User: The target is an invasion associated locus B family protein from Alphaproteobacteria, possibly just one domain of it: MRRQYYGLIHAGIVGLLWSLPAQAQEMTWQQRDSEGMIFLAYEVPETSDQVLVLTCDTKSRQFALHYQDDRDRVHDGMKADVVFASEAGQKSLEMLAEKQELGDQVILRAETPLDAPMRAVLNGTQLRVTLSDATENIPLAAAQSGVTALAAGCGVD

The starting design is an 87-residue helical minibinder: ISEEELRKAREEIGKLTIFQVYIWIKALERRLKNGEATEMDLYVLAVLYERLESLYEKGNEDERRAVDVLKEMVEELIEKVKKALGM

Predicted starting complex, target first:
Amino acid sequence: MRRQYYGLIHAGIVGLLWSLPAQAQEMTWQQRDSEGMIFLAYEVPETSDQVLVLTCDTKSRQFALHYQDDRDRVHDGMKADVVFASEAGQKSLEMLAEKQELGDQVILRAETPLDAPMRAVLNGTQLRVTLSDATENIPLAAAQSGVTALAAGCGVD
Amino acid sequence: ISEEELRKAREEIGKLTIFQVYIWIKALERRLKNGEATEMDLYVLAVLYERLESLYEKGNEDERRAVDVLKEMVEELIEKVKKALGM
């Protein structure tokens, strides 16, 4: 007389929850050229979020910087000294804070020659942008083809 | 301006963000203020207006309000440039 014991096999569902690392949305350098205007922007891709926009009007050779500070340190009409530094040099610019007709954002703008000191700063590998007591770090490695284009269009000696 | 030049301008400007369109409009205002406006500036303004219409169609509510402001700025600037050029 054989006793058969049927053991209940509990098939546990082993749920492997692989939480993929949340990929931080990365800022990238994007170059856009049209009709003698060169735009080189450090931006969140596919958005209107741009931290730094470098422009060259190749017809006038006018170089400009637009810097967006997200910490409400400046107000419309205010002038502020912003230091742009890299391993290759630094340049302090007096920038004008301008409220945008687009909304309540205030953007710092400077028009300045793209001279040898300014080009040297942009040819570094890391850009440090200092406003008041805060410094923002911007990697420059991906910007170099755009910096070359700006120098060709608006560089002065 | 030729048809090919205009097609190229539309393709290139068609990549600009709202903020880059704004930057260009402000640059053109400064050129006008400095007596540097040209007929080419009118062509650029026309293509920027077309870009703004595309941005409006694809934009959210805040972007559409921004585009409406920029369209008005472009329209006013076109008339000012025409007057400066004797057109």

Where do they meet?

Expert: The binder lies across target strands bearing Met37, Phe39, Val53, His66 and Ile107, along with the charged Arg32 and Glu111. Target loops add Glu35, Ser48, Gln50 and the stretch from Gln100 to Leu102. All structures and substitution effects here are inferred from computation, not measured.

User: True or false: compared with the start, the binder substitutions Lys15Asp and Val69Tyr together change predicted binding very little.

Expert: False; predicted binding deteriorates sharply. Originally, the binder's Lys15 in helix 1 makes a backbone hydrogen bond to target Arg32, and its Val69 in helix 4 rests against target Glu101. The variant cannot be placed reliably, so its contacts are unknown and neither substitution can be singled out. The start remains the parent sequence, the one each new design builds on.

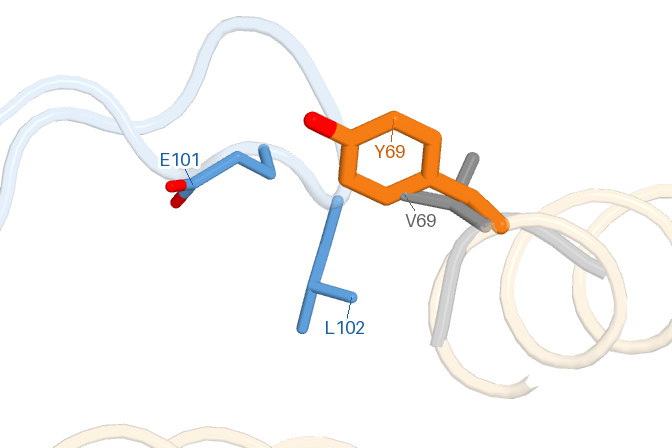
Val69Tyr is overlaid on the parent's pose near target Glu101 and Leu102, with the old side chain gray, the new one orange and target residues blue. The close-ups each come from a single predicted structure, whose polar contacts are dashed; some don't hold up in repeat predictions, and the text doesn't count them.

User: Label the Trp24Met design as gain, loss or neutral for binding.

Expert: A large predicted gain. In helix 2, tryptophan touches target Ser34, Glu35, Met37 and Phe39, and methionine keeps all but Ser34. A slimmer, flexible chain may let the helix settle better, which would fit the new hydrogen bonds from binder Gln20 to target Gln50 and binder Glu63 to target Ser48. This becomes the parent sequence.

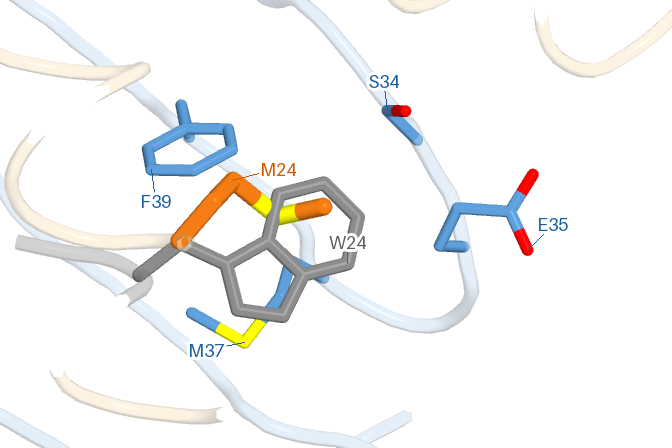
Trp24Met is shown with target Ser34, Glu35, Met37 and Phe39.

User: For Asp62Leu, which way does binding move, if at all?

Expert: Downward: modelled binding deteriorates. Neither residue at this helix 4 position holds a lasting contact with the target. Binder Tyr22 loses its hydrogen bond to target Glu101, but the contacts offer no direct explanation. Asp62 stays in the binder.

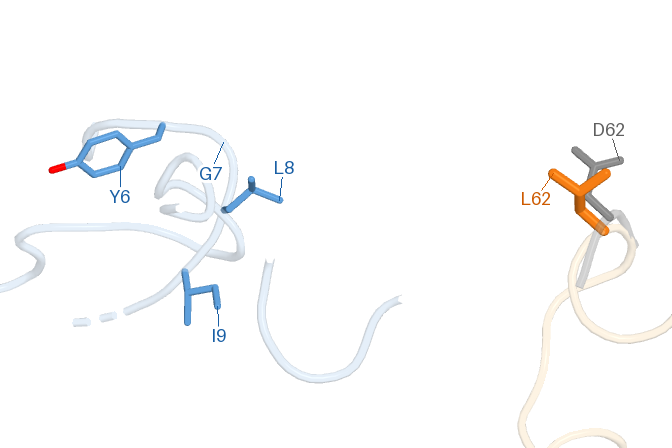
Asp62Leu is shown with target Tyr6, Gly7, Leu8 and Ile9.

User: True or false: Arg65Glu changes binding very little relative to the parent sequence.

Expert: True, as predicted. This helix 4 position has no stable target contact with either charge, which may explain the tolerance. Some contacts shift elsewhere, including loss of the salt bridge from binder Lys26 to target Glu101. The substitution is not kept.

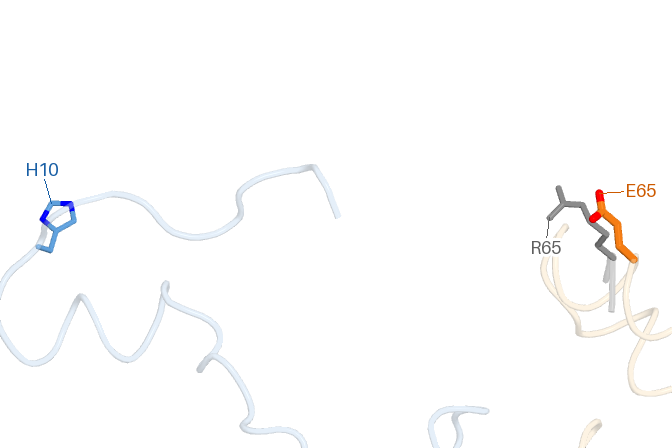
Arg65Glu is shown with target His10.

User: Is Met24Val a gain, a loss or neutral?

Expert: A predicted loss. Valine still meets target Glu35 and Phe39 but no longer reaches Met37. Since bulky tryptophan also fares worse than methionine, this spot seems to prefer length with flexibility, and branched valine is also less suited to a helix. The binder keeps Met24.

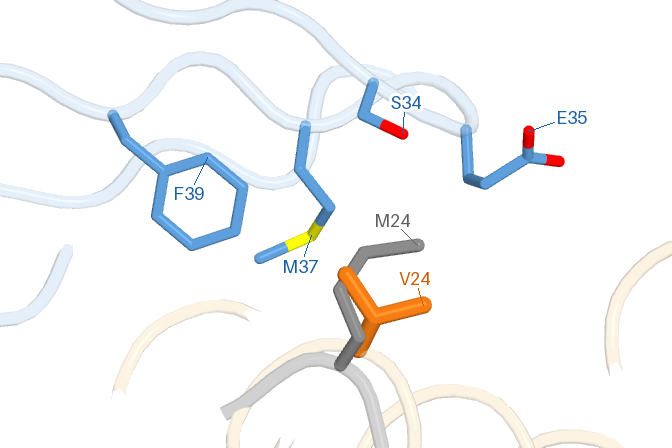
Met24Val is shown with target Ser34, Glu35, Met37 and Phe39.

User: What is the direction of any change with Phe19Glu plus Ile23Ser?

Expert: Steeply downward in predicted binding. From helix 2, the parent's Phe19 contacts target Val53, His66, Gln100 and Ile107, while its Ile23 meets target Phe39 and His66. No dependable pose emerges for the variant. A charge and a small hydroxyl group probably cover this largely hydrophobic patch poorly, though their effects cannot be separated. Neither is kept.

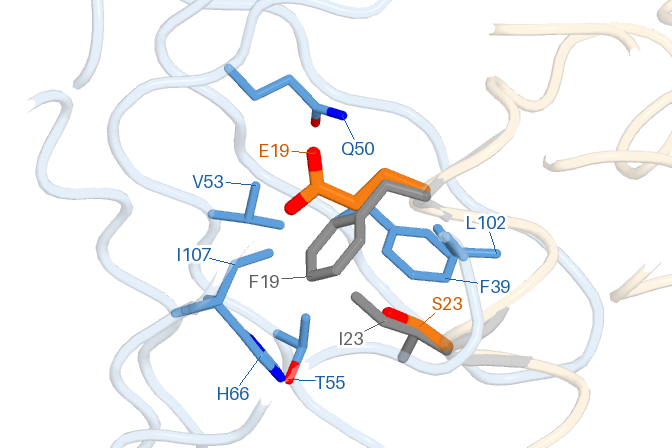
Phe19Glu and Ile23Ser are overlaid on the parent's pose near target Phe39, Val53, His66 and Ile107.

User: True or false: Phe19Tyr with Ile23Thr makes little difference to binding.

Expert: False; computed binding deteriorates greatly, and again the binder's placement is uncertain. These side chains roughly preserve the original shapes, but each brings a hydroxyl to the same patch. Burying polar groups without partners is costly, which may be the trouble at either position or both. The parent sequence stands.

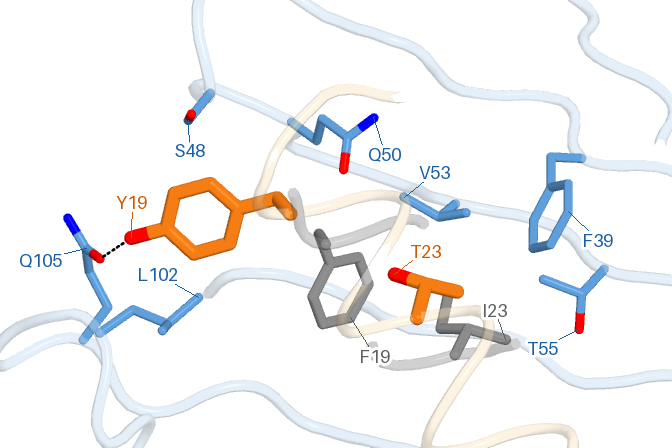
Phe19Tyr and Ile23Thr are shown with target residues including Phe39, Gln50, Val53 and Thr55.

User: How would you label Gln20Tyr with Glu63Arg: gain, loss or neutral?

Expert: A large predicted loss. Binder Gln20, in helix 2, hydrogen bonds to target Arg32 and Gln50. Tyrosine bonds to target Arg32 and Glu43 and touches Ala41, but binder Lys15 and Leu16 lose their hold on target Arg32, and Leu16 also leaves target Phe39. In helix 4, Arg63 only grazes target Ser48, where glutamate makes a hydrogen bond. The ring may displace its neighbors, but either substitution could be responsible, and both are dropped.

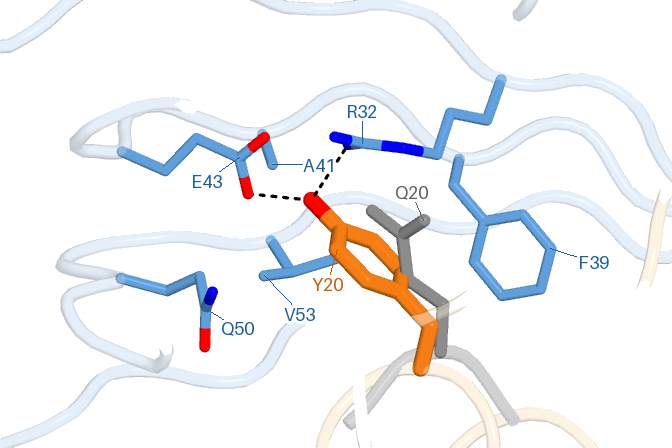
Gln20Tyr is shown with target Arg32, Phe39, Ala41, Glu43 and Gln50.

User: Which way, if any, does Ala9Met with Met40Arg move binding?

Expert: Upward: predicted binding improves. The binder's Ala9 in helix 1 and Met40 in helix 3 hardly reach target Glu35. Now Met9 lies against that glutamate and Arg40 forms a salt bridge with it. Added contact and complementary charge plausibly help, although neither is tested alone. Both enter the parent sequence.

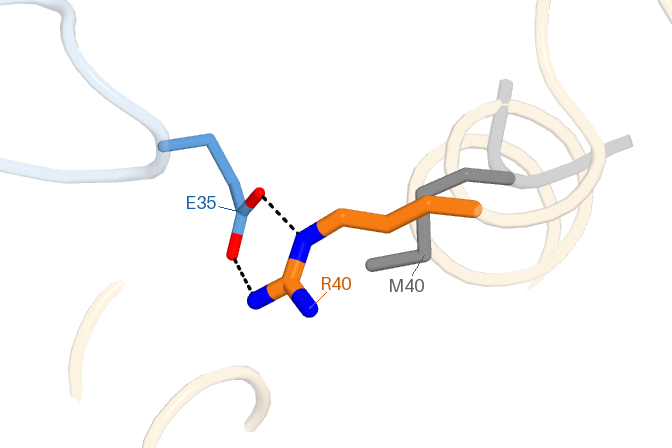
Met40Arg is shown with target Glu35.

User: True or false: Met9Lys with Ile23Tyr leaves binding much as it is.

Expert: False; modelled binding falls a long way. Binder Lys9 forms a salt bridge with target Glu35, but binder Arg40 loses its own. Tyrosine at 23 hydrogen bonds to target His66 and gives up isoleucine's contact with target Thr55, while binder Phe19 comes away from His66. Competition for the glutamate or crowding by the ring could each contribute. Neither substitution carries forward.

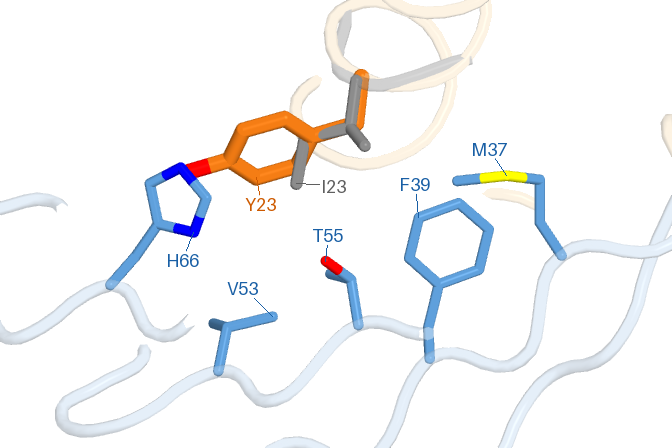
Ile23Tyr is shown with target Met37, Phe39, Val53, Thr55 and His66.

User: Gain, loss or neutral for Val44Ser?

Expert: Neutral, by prediction. In helix 3, valine leans on target Glu35, whereas serine hydrogen bonds to it. That looks like an even trade, and the parent sequence keeps valine.

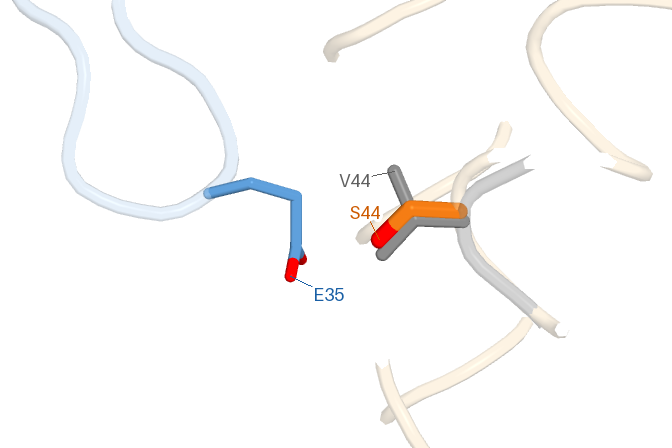
Val44Ser is shown with target Glu35.

User: Does binding shift in either direction with Glu12Gln and Arg30Gln?

Expert: No directional change is predicted. In helix 1, Gln12 still touches target Ser34 and removes a negative charge close to target Glu35. In helix 2, Gln30 forfeits arginine's salt bridge to target Glu111. The effects may cancel, or both may be small. Neither is adopted.

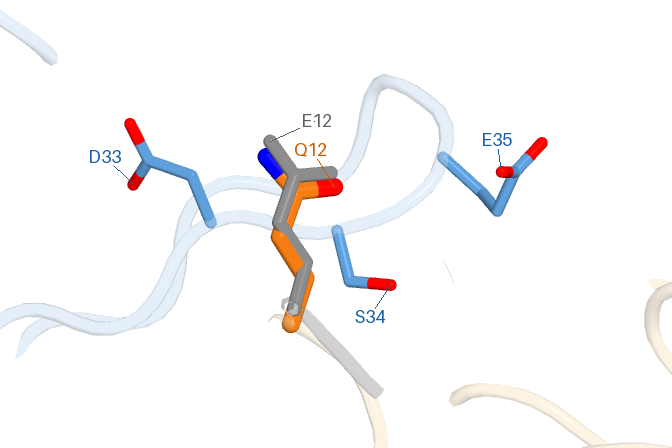
Glu12Gln is shown with target Asp33, Ser34 and Glu35.

User: True or false: Ile18Val with Glu63Asp changes binding very little.

Expert: True, in the prediction. Either residue at binder position 18, in helix 2, only brushes target Leu102. Asp63 hydrogen bonds to target Ser48, which Glu63 scarcely reaches in the current parent, but that brings no evident benefit. The parent sequence is unchanged.

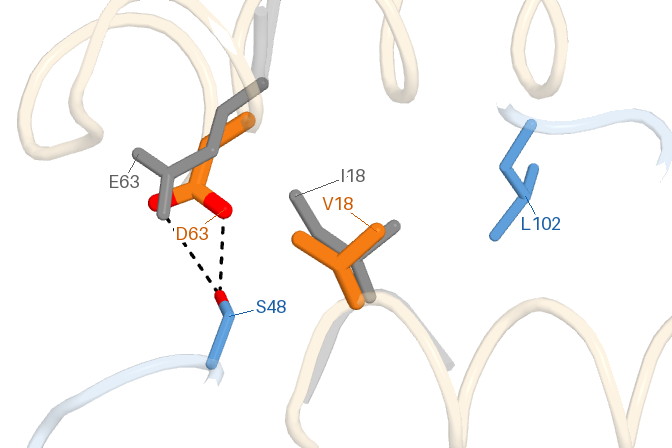
Glu63Asp and Ile18Val are shown with target Ser48 and Leu102.

User: Label Ala66Trp as gain, loss or neutral.

Expert: Neutral for predicted binding. This helix 4 alanine touches target Leu102, and tryptophan extends to Glu101 as well. However, binder Tyr22 loses its packing against both, and binder Leu70 leaves Leu102. The large ring seems to replace its neighbors' contacts without adding much. Alanine stays.

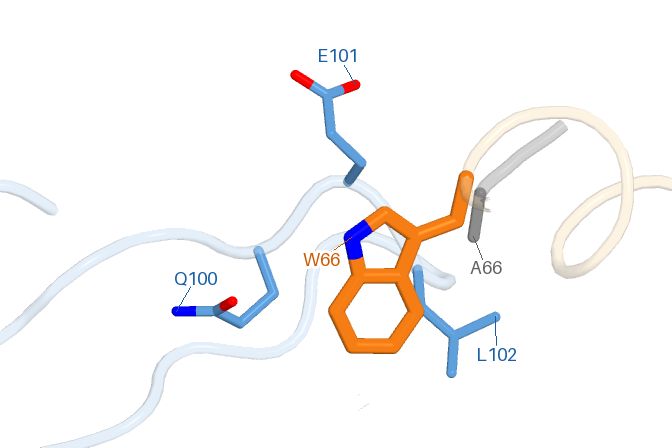
Ala66Trp is shown with target Gln100, Glu101 and Leu102.

User: For Tyr22Lys, what is the direction of any change?

Expert: Upward: binding is expected to improve. The parent's tyrosine, in helix 2, lies against target Glu101 and Leu102. Lysine keeps the Glu101 contact, adds a salt bridge to it and hydrogen bonds to target Gln100. A flexible, positive side chain apparently suits this acidic loop better. Lys22 is carried forward.

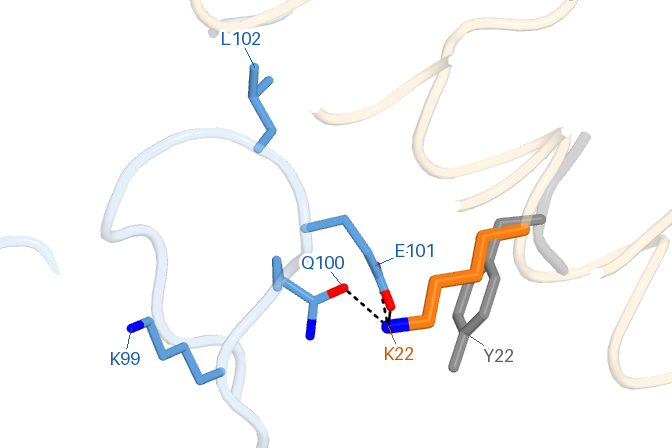
Tyr22Lys is shown with target Lys99, Gln100, Glu101 and Leu102.

User: Which design is best overall?

Expert: The one combining Ala9Met, Tyr22Lys, Trp24Met and Met40Arg. Its interface is modelled with confidence, and it is predicted to bind far better than the start. Its sequence is: ISEEELRKMREEIGKLTIFQVKIMIKALERRLKNGEATERDLYVLAVLYERLESLYEKGNEDERRAVDVLKEMVEELIEKVKKALGM

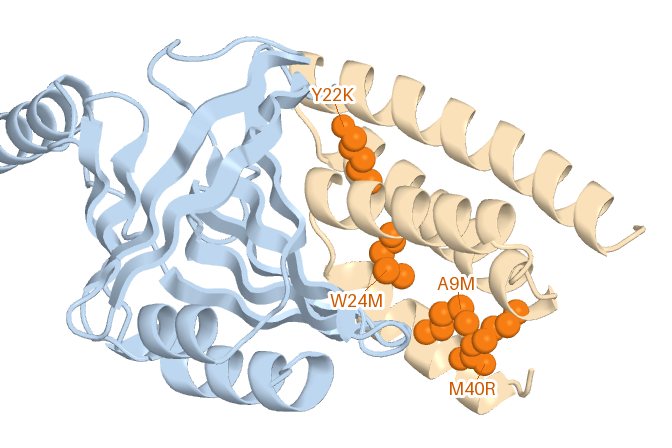
The whole complex is shown with the target pale blue, the binder pale orange and side chains that differ from the start as orange spheres.

User: What does this target want from a binder?

Expert: The predictions favor a hydrophobic face on binder helix 2, with Phe19, Ile23 and Met24 covering the target strands around Met37, Phe39, Val53 and Ile107. At 24, flexible methionine outperforms both tryptophan and valine. Alongside, binder Lys15, Leu16 and Gln20 hold target Arg32.

They also favor positive side chains facing the acidic loops: binder Lys22 at target Glu101, and binder Arg40, together with Met9, at target Glu35. The substitutions tried at binder positions 12, 18, 30, 44, 65 and 66 make little difference.

The predictions argue against making binder positions 19 and 23 polar together, and against Asp62Leu despite its lack of steady contact. They also disfavor tyrosine at 20, 23 or 69 in the combinations tried, although each comes with a second substitution that may contribute to the loss.